Student: The target is endoribonuclease L-PSP from Actinomycetes: MTVTTKTAVRTTNAPQPAGPYSQGIEANGFFYTAGFGPQNPATGAVADDVAEQTRQVLRNVQAVLAERGLTMDDCVKTTVHLADLADFAEFNEAYKEFFSEPYPVRTTVGSQLANILVEIDVVAALPDGK

The starting binder is a nanobody: EVQLLESGGGEVQPGGSLRLSCAASGFTVSNSYMSWYRQAPGKQREWVSIIDPSGVAYYAESVKGRFTISRDNAKNTLYLQMSSLRAEDTAVYYCARIAKSKSSGGRSRRRIYWGQGTLVTVKP

A model of the two together, with the target as the first chain:
Amino acid sequence: MTVTTKTAVRTTNAPQPAGPYSQGIEANGFFYTAGFGPQNPATGAVADDVAEQTRQVLRNVQAVLAERGLTMDDCVKTTVHLADLADFAEFNEAYKEFFSEPYPVRTTVGSQLANILVEIDVVAALPDGK
Amino acid sequence: EVQLLESGGGEVQPGGSLRLSCAASGFTVSNSYMSWYRQAPGKQREWVSIIDPSGVAYYAESVKGRFTISRDNAKNTLYLQMSSLRAEDTAVYYCARIAKSKSSGGRSRRRIYWGQGTLVTVKP
């Protein structure tokens, strides 16, 4: 079986991996990101509220997408982990600031998260000119 | 009609600086993802920098700390300030708008609008 090419992406504009994973991987016409938390990539700081945490998470995602010239409008799927589903409405208001129609498909789940309120990963479609 | 017109390229010594401009018409720069790309002879076009609609800027690792993307919303113009230039920065630089367009039926398509390019040559 022949393994197709996959290409890792790394940027200092997003939090560095805390384990054996890539920030981004492109393969087979798609670009996949790691799950990103809301840490400021320069300072490690985490905001107190879920809205600002959501904004920082999505800025971290955009930073990785930008390495391949992608924007949030290239996202086809988002996976959202919330520490507390009671935060859904506040999360959702901040999230909508980063996307426009047609929106990516989305899964939102409650998860145990270590001292953060939100974590998101995305899949984007690579521009191929076809 | 979307138009992007780059200017400001030229020859420069290593360590020098140049500012590239991209005059935009047919759309509002501040409502768009605006980007710079470059293409060296014999190589594929590569991403350099992007500024999102909210004004947050991102840079390729090869230019981070040396290049600054910015915009002047009143002039509808995108800029790339380049400093500490190196021979490997020699390329044709392209302004780009990364956008969606509506189709009938409410569907959206990704489109990249390119300028014609401006040549930057960093002498060895």
């Amino acid at each position: 079986m022949t393994v197709t090419t996959k290409t890792a992406v790394r940027t200092t504009n997003a939090p560095q991996p805390a384990g054996p994973y890539s920030q981004g991987i492109e393969a087979n016409g798609f670009f996949y990101t790691a799950g990103f938390g809301p840490q400021n990539p320069a300072t490690g700081a985490v905001a107190d509220d879920v809205a600002e945490q959501t904004r920082q998470v999505l800025r971290n995602v955009q930073a990785v997408l930008a390495e391949r010239g992608l924007t949030m409008d290239d996202c086809v799927k988002t996976t959202v982990h919330l520490a507390d589903l009671a935060d859904f409405a506040e999360f959702n208001e901040a999230y909508k600031e980063f996307f426009s129609e047609p929106y990516p498909v989305r899964t939102t789940v409650g998860s145990q998260l270590a001292n953060i309120l939100v974590e998101i990963d995305v899949v984007a479609a690579l521009p191929d000119g076809k | 009609e979307v138009q992007l017109l780059e200017s400001g390229g030229g020859e420069v010594q290593p360590g020098g600086s140049l500012r590239l401009s991209c005059a935009a018409s047919g759309f509002t720069v501040s409502n768009s993802y605006m980007s710079w790309y470059r293409q060296a002879p014999g190589k594929q076009r590569e991403w350099v920098s992007i500024i999102d609609p909210s004004g947050v800027a991102y840079y390729a690792e090869s230019v981070k700390g040396r290049f600054t993307i910015s915009r002047d919303n009143a002039k509808n113009t995108l800029y790339l300030q380049m400093s500490s230039l190196r021979a490997e920065d020699t390329a044709v630089y392209y302004c780009a708008r990364i956008a969606k367009s509506k189709s009938s039926g409410g569907r959206s398509r990704r489109r990249i609008y390119w300028g014609q390019g401006t040549l930057v040559t960093v002498k060895p």

Tutor: Every structure here is modelled, and every effect on binding is predicted from those models rather than measured.

Student: The binder's Tyr58, in CDR2, rests against target Gln62 and Ala63. Consider Tyr58Val. Does it raise, lower or preserve binding?

Tutor: It lowers predicted binding sharply, and no reliable pose emerges. Valine is probably too short to cover this target helix as the ring does. The start remains our working design.

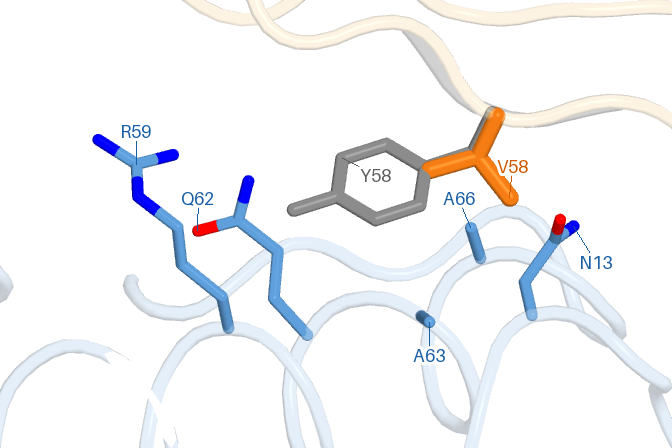
Tyr58Val near target Gln62 and Ala63, with the old side chain gray, the new one orange and target residues blue. Each close-up shows one of several predicted models, with close polar atoms joined by dashes; the description keeps to bonds found in a majority of the models.

Student: Tyr33, in CDR1, lies against target Thr71. True or false: Tyr33Arg would cost some binding.

Tutor: True, the predicted loss is large. The model cannot place this variant confidently, perhaps because a flexible, charged chain is a poor substitute for a flat ring.

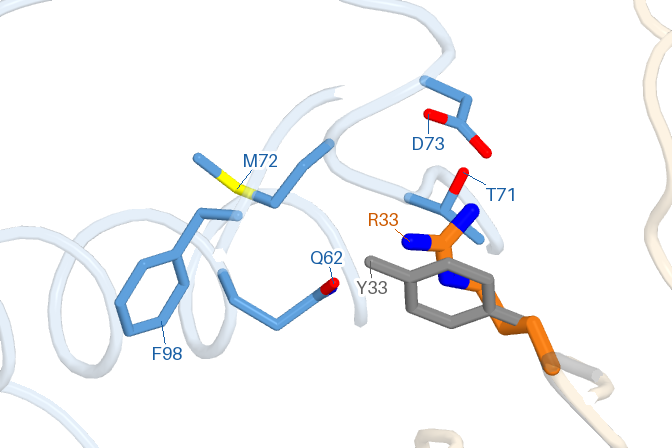
Tyr33Arg laid onto the earlier pose, near target Thr71 and Asp73.

Student: Would Tyr33Lys, replacing that same ring on Thr71, beat the working design?

Tutor: Probably not; it is expected to fall far short, again without a dependable pose. Target Asp73 is nearby, but a positive charge apparently cannot repay the lost packing.

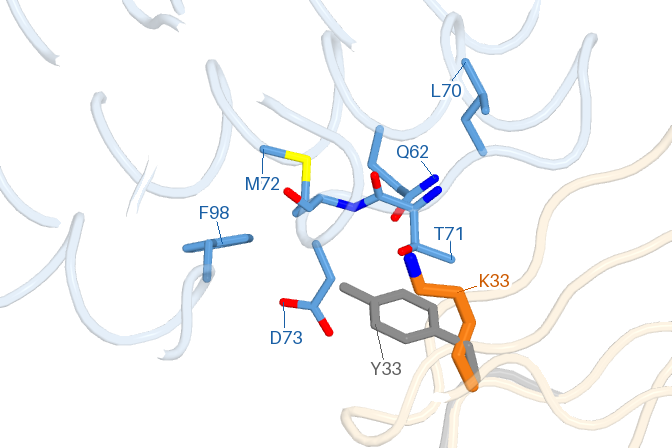
Lys33 from Tyr33Lys, overlaid on the earlier pose beside target Thr71 and Asp73.

Student: This round pairs Tyr58Phe, at target Gln62 and Ala63, with Arg107Thr, at a CDR3 position lacking steady contact. True or false: the binder no longer binds as well.

Tutor: False; it is predicted to bind better, and both mutations enter the working design. Phe58 keeps those contacts and adds target Asn13 and Ala66, while binder Asp52 gains a hydrogen bond to target Gln62. Thr107 has no steady partner either. Losing the hydroxyl may let the ring settle against the helix, though neither mutation can be credited alone.

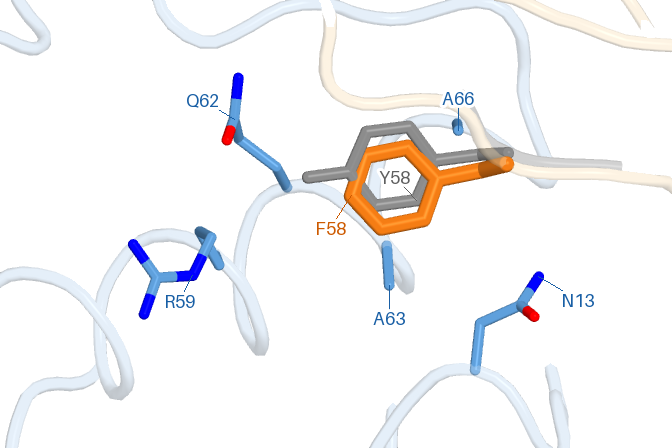
Tyr58Phe among target Asn13, Gln62, Ala63 and Ala66.

Student: Val56, in CDR2, touches target Arg59. Would Val56Tyr bind better or worse?

Tutor: Neither; the prediction is about the same. Tyrosine keeps the contact and adds a hydrogen bond to Arg59, which may merely replace bonds to water. Val56 stays.

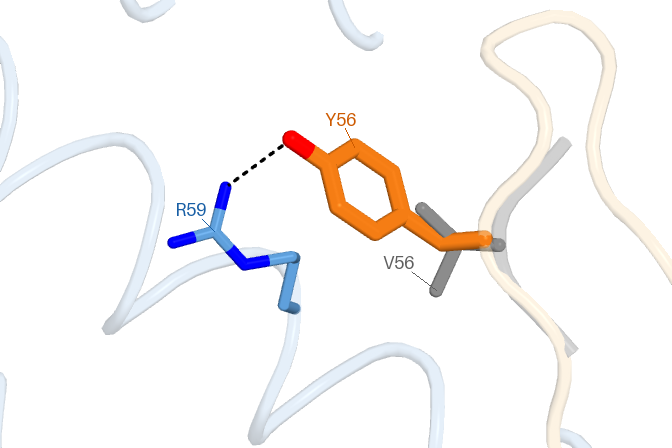
Val56Tyr beside target Arg59.

Student: Neither Ser54, in CDR2, nor the binder's Thr107 contacts the target consistently. Is binding lost with Ser54Asp plus Thr107Arg?

Tutor: Yes, predicted binding declines steeply, with no trustworthy pose. The start docks with Arg107, which casts suspicion on the aspartate, but the effects aren't separated and the contacts offer no explanation.

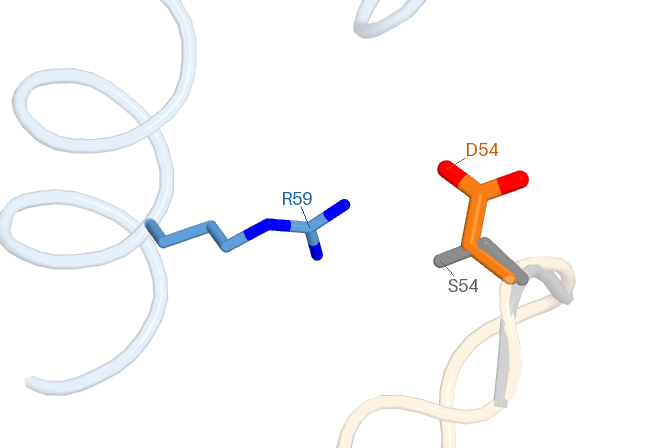
Ser54Asp near target Arg59.

Student: Arg110, in CDR3, forms a salt bridge with target Asp74, hydrogen-bonds to the backbone of target Gly69, and leans on Asp74 and target Pro127. Does Arg110Asn raise, lower or preserve binding?

Tutor: It greatly lowers computed binding and leaves the pose uncertain. Asparagine is neutral, so it cannot form the salt bridge, and is probably too short to span those partners.

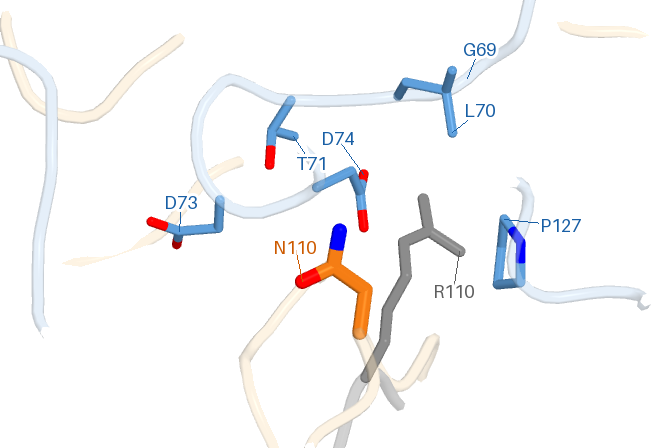
Arg110Asn laid onto the earlier pose, near target Gly69, Asp74 and Pro127.

Student: Ile98, in CDR3, sits against target Thr71. True or false: Ile98Thr would cost some binding.

Tutor: True, modelled binding is weaker. Threonine still touches Thr71, but being smaller and more polar, it likely buries less hydrophobic surface.

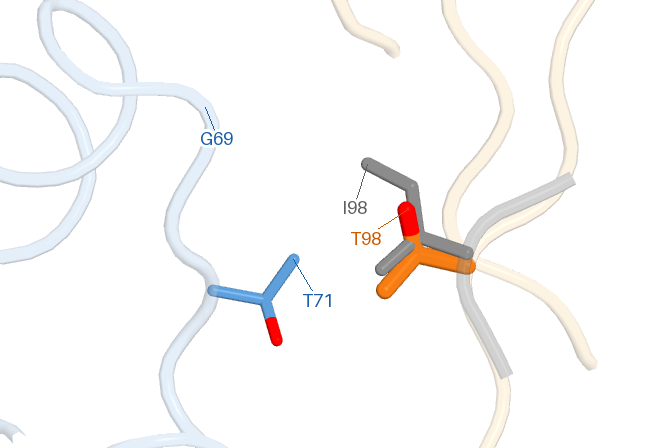
Ile98Thr beside target Gly69 and Thr71.

Student: Gly106, in CDR3, only grazes target Pro102. If built, would Gly106Phe beat the working design?

Tutor: Most likely, yes, according to the prediction, so it is carried forward. Phenylalanine also just brushes Pro102, so the contacts don't explain the gain. Replacing a flexible glycine might steady the loop.

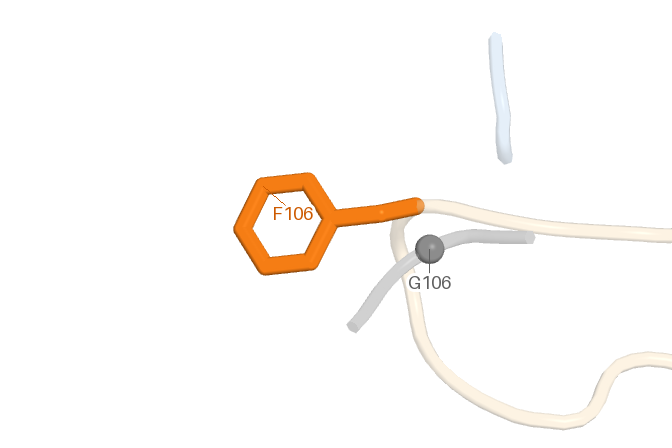
Gly106Phe, with no target residue close enough to draw.

Student: Tyr33Gln puts an amide where the binder's ring meets target Thr71. True or false: it no longer binds as well as the working design.

Tutor: True, it is predicted to bind far less well. Gln33 still reaches Thr71 and binder Phe58 picks up target Ala66, but binder Ile98 loses its Thr71 contact. Glutamine probably cannot supply the ring's broad packing surface.

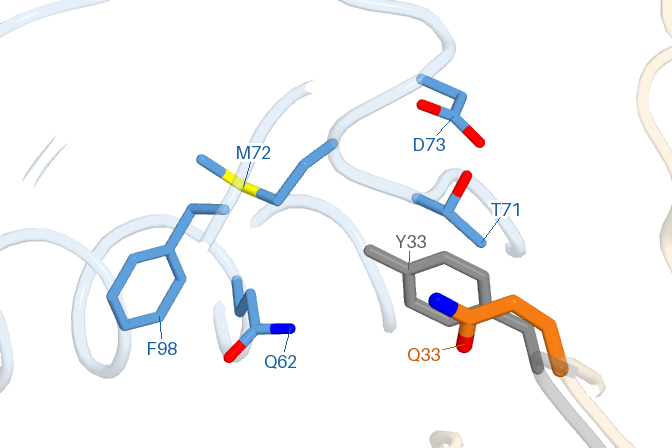
Tyr33Gln near target Thr71 and Met72.

Student: Binder Phe58 now touches target Asn13, Arg59, Gln62 and Ala63. Lys100, in CDR3, lies against target Asp73 in a salt bridge, and hydrogen-bonds to target Ser100 and the backbones of Ser100 and Glu101. Would Phe58Tyr with Lys100Arg bind better or worse?

Tutor: Worse, in the prediction. Tyr58 keeps only Gln62 and Ala63. Arg100 still touches Asp73, but bridges to target Asp74 instead and drops the hydrogen bonds. Binder Asp52 and Ser108 also lose target Gln62 and Pro102, respectively. Either the added hydroxyl or the bulkier charged group could be disturbing the fit.

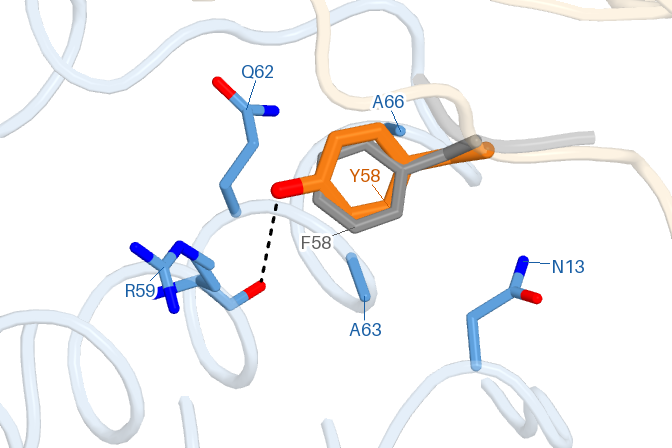
Phe58Tyr among target Asn13, Arg59, Gln62 and Ala63.

Student: Is binding lost with Ile98Arg, where the binder's isoleucine meets target Thr71?

Tutor: Yes, predicted binding falls heavily, and no convincing pose appears. A long, charged side chain probably fits badly where a compact hydrophobic one sits.

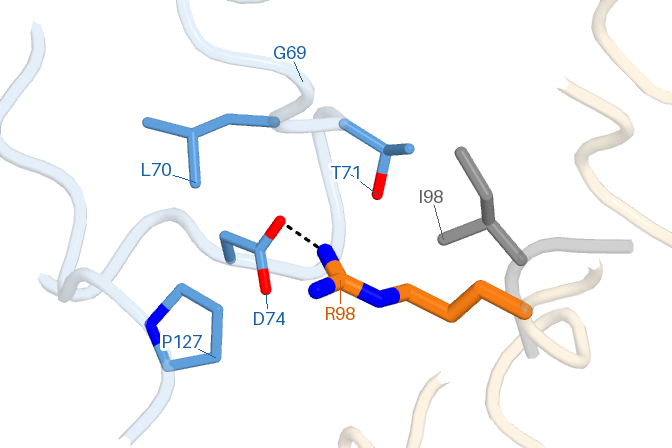
Ile98Arg near target Thr71 and Asp74.

Student: Tyr59, in CDR2, hydrogen-bonds through its backbone to target Asn13. Consider Tyr59Leu. Does it raise, lower or preserve binding?

Tutor: It raises predicted binding and joins the working design. Leucine keeps the bond, which needs no particular side chain. The unchanged contact leaves the gain unexplained.

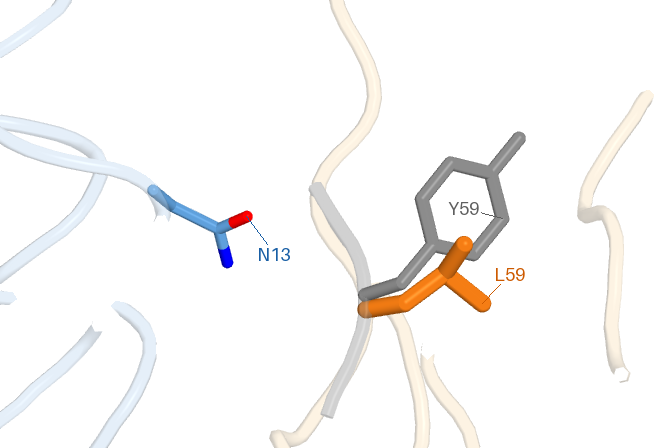
Tyr59Leu beside target Asn13.

Student: True or false: Tyr33Thr, shrinking the binder's side chain against target Thr71, would cost some binding.

Tutor: True, the computed loss is large. Thr33 hardly reaches Thr71 and binder Ile98 loses touch with it, although binder Phe58 gains target Ala66. Threonine seems too small to fill the ring's space.

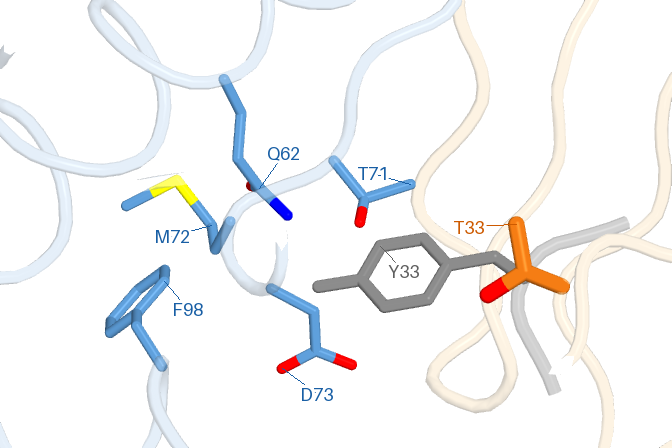
Tyr33Thr near target Thr71 and Met72.

Student: With Leu59 in place, would Tyr33Gln, again replacing the ring on target Thr71, beat the working design?

Tutor: Probably not; it is predicted to fall far short. Gln33 touches Thr71 and binder Phe58 gains target Ala66. This time binder Ile98 loses no contact, which points to the missing ring itself as the problem.

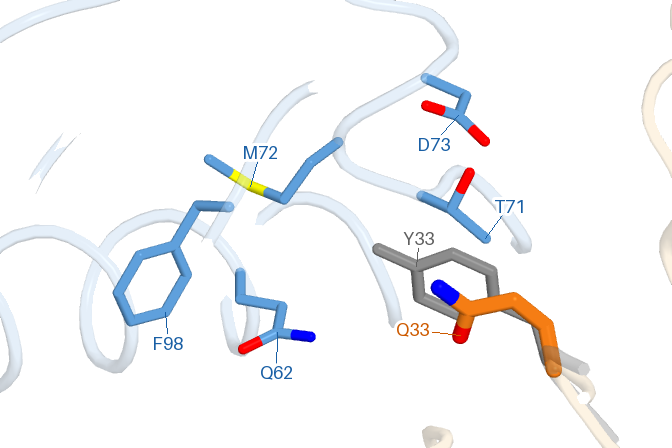
Tyr33Gln beside target Gln62, Thr71 and Asp73.

Student: Asp52, in CDR2, hydrogen-bonds to target Gln62. Would Asp52Glu bind better or worse?

Tutor: Far worse, as modelled. Glu52 keeps the bond and also presses against Gln62, and binder Phe58 gains target Ala66, but binder Lys100 loses its bond to the backbone of target Ser100. The longer side chain may nudge the binder out of position, so added contacts need not mean a better fit.

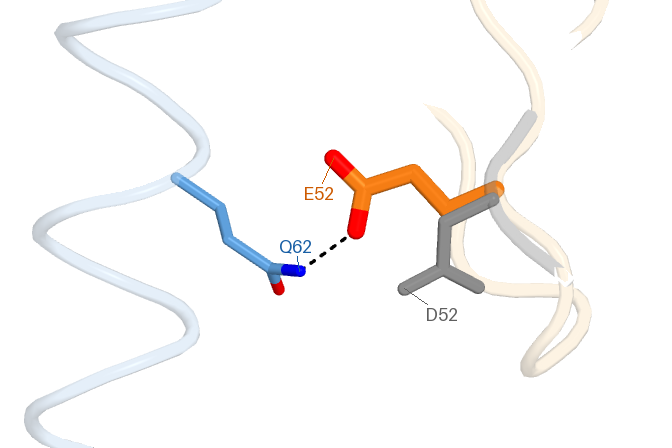
Asp52Glu beside target Gln62.

Student: Ile50, in CDR2, skims target Ala66 and Thr71, while Ser108, in CDR3, rests on target Pro102. Is binding lost with Ile50Gly plus Ser108Arg?

Tutor: Yes, predicted binding drops sharply, without a reliable pose. Glycine might leave a cavity, or arginine might crowd Pro102; this round cannot distinguish them.

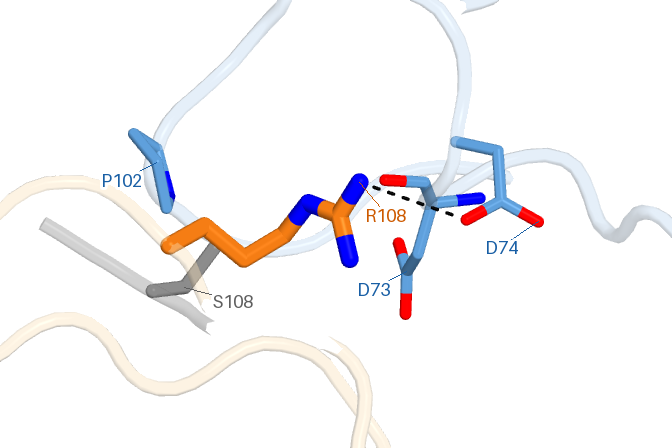
Ser108Arg near target Asp73, Asp74 and Pro102.

Student: Binder Arg110 holds the target through its Asp74 salt bridge, Gly69 backbone bond and Pro127 contact. Does Arg110Tyr raise, lower or preserve binding?

Tutor: It lowers expected binding severely, and the model settles on no clear pose. Tyrosine offers more bulk than asparagine but is likewise neutral, suggesting that this site needs arginine's charged, hydrogen-bonding tip.

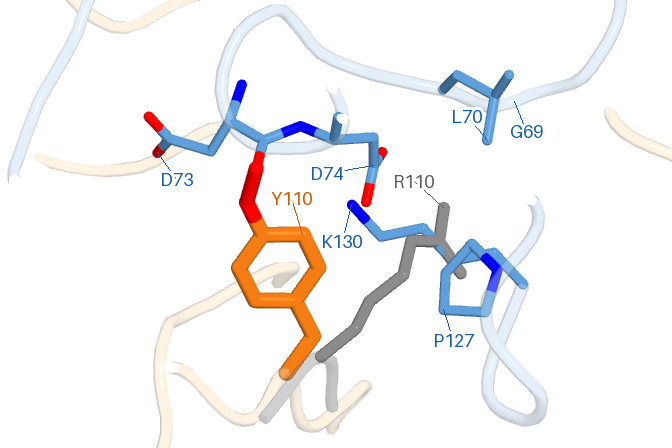
Arg110Tyr laid onto the earlier pose, near target Gly69, Asp74 and Pro127.

Student: Which design comes out best overall?

Tutor: The one carrying Tyr58Phe, Tyr59Leu, Gly106Phe and Arg107Thr. It has a confidently modelled interface and is predicted to bind far better than the start: EVQLLESGGGEVQPGGSLRLSCAASGFTVSNSYMSWYRQAPGKQREWVSIIDPSGVAFLAESVKGRFTISRDNAKNTLYLQMSSLRAEDTAVYYCARIAKSKSSGFTSRRRIYWGQGTLVTVKP

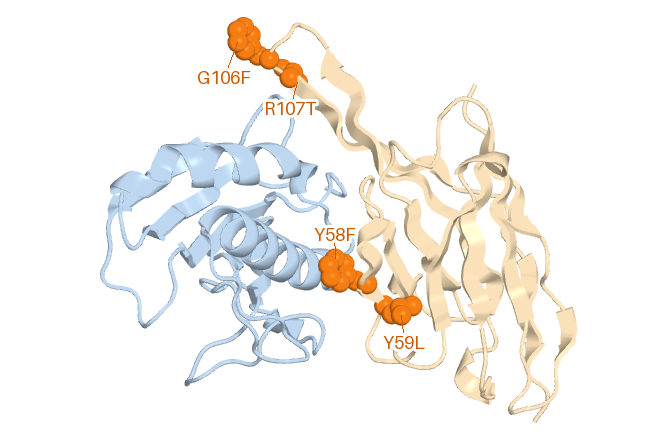
The whole final complex, with the target pale blue, the binder pale orange and side chains that differ from the start as orange spheres.

Student: So what does this target want from a binder?

Tutor: The predictions favor aromatic and hydrophobic packing at two patches. Binder Tyr33 and Ile98 cover target Thr71, while binder Phe58 lies on the target helix at Gln62 and Ala63. Along that helix, the binder's short Asp52 bonds to Gln62, and its position 56 accepts valine or tyrosine against target Arg59.

They also favor positive charges facing the target's acidic pair: binder Arg110 at Asp74, and Lys100 at Asp73, though the evidence for lysine comes from a double mutation. In the binder's framework, Trp47 covers target Ala66 and Glu67, and Glu61 and Lys64 hydrogen-bond to the target loop from Thr11 to Asn13; no round tests these. Binder Leu59 and Phe106 are favored without adding contacts.

The changes to avoid in the binder are giving up the ring at 33 or 58, putting polarity or charge at 98, lengthening Asp52 and neutralizing Arg110.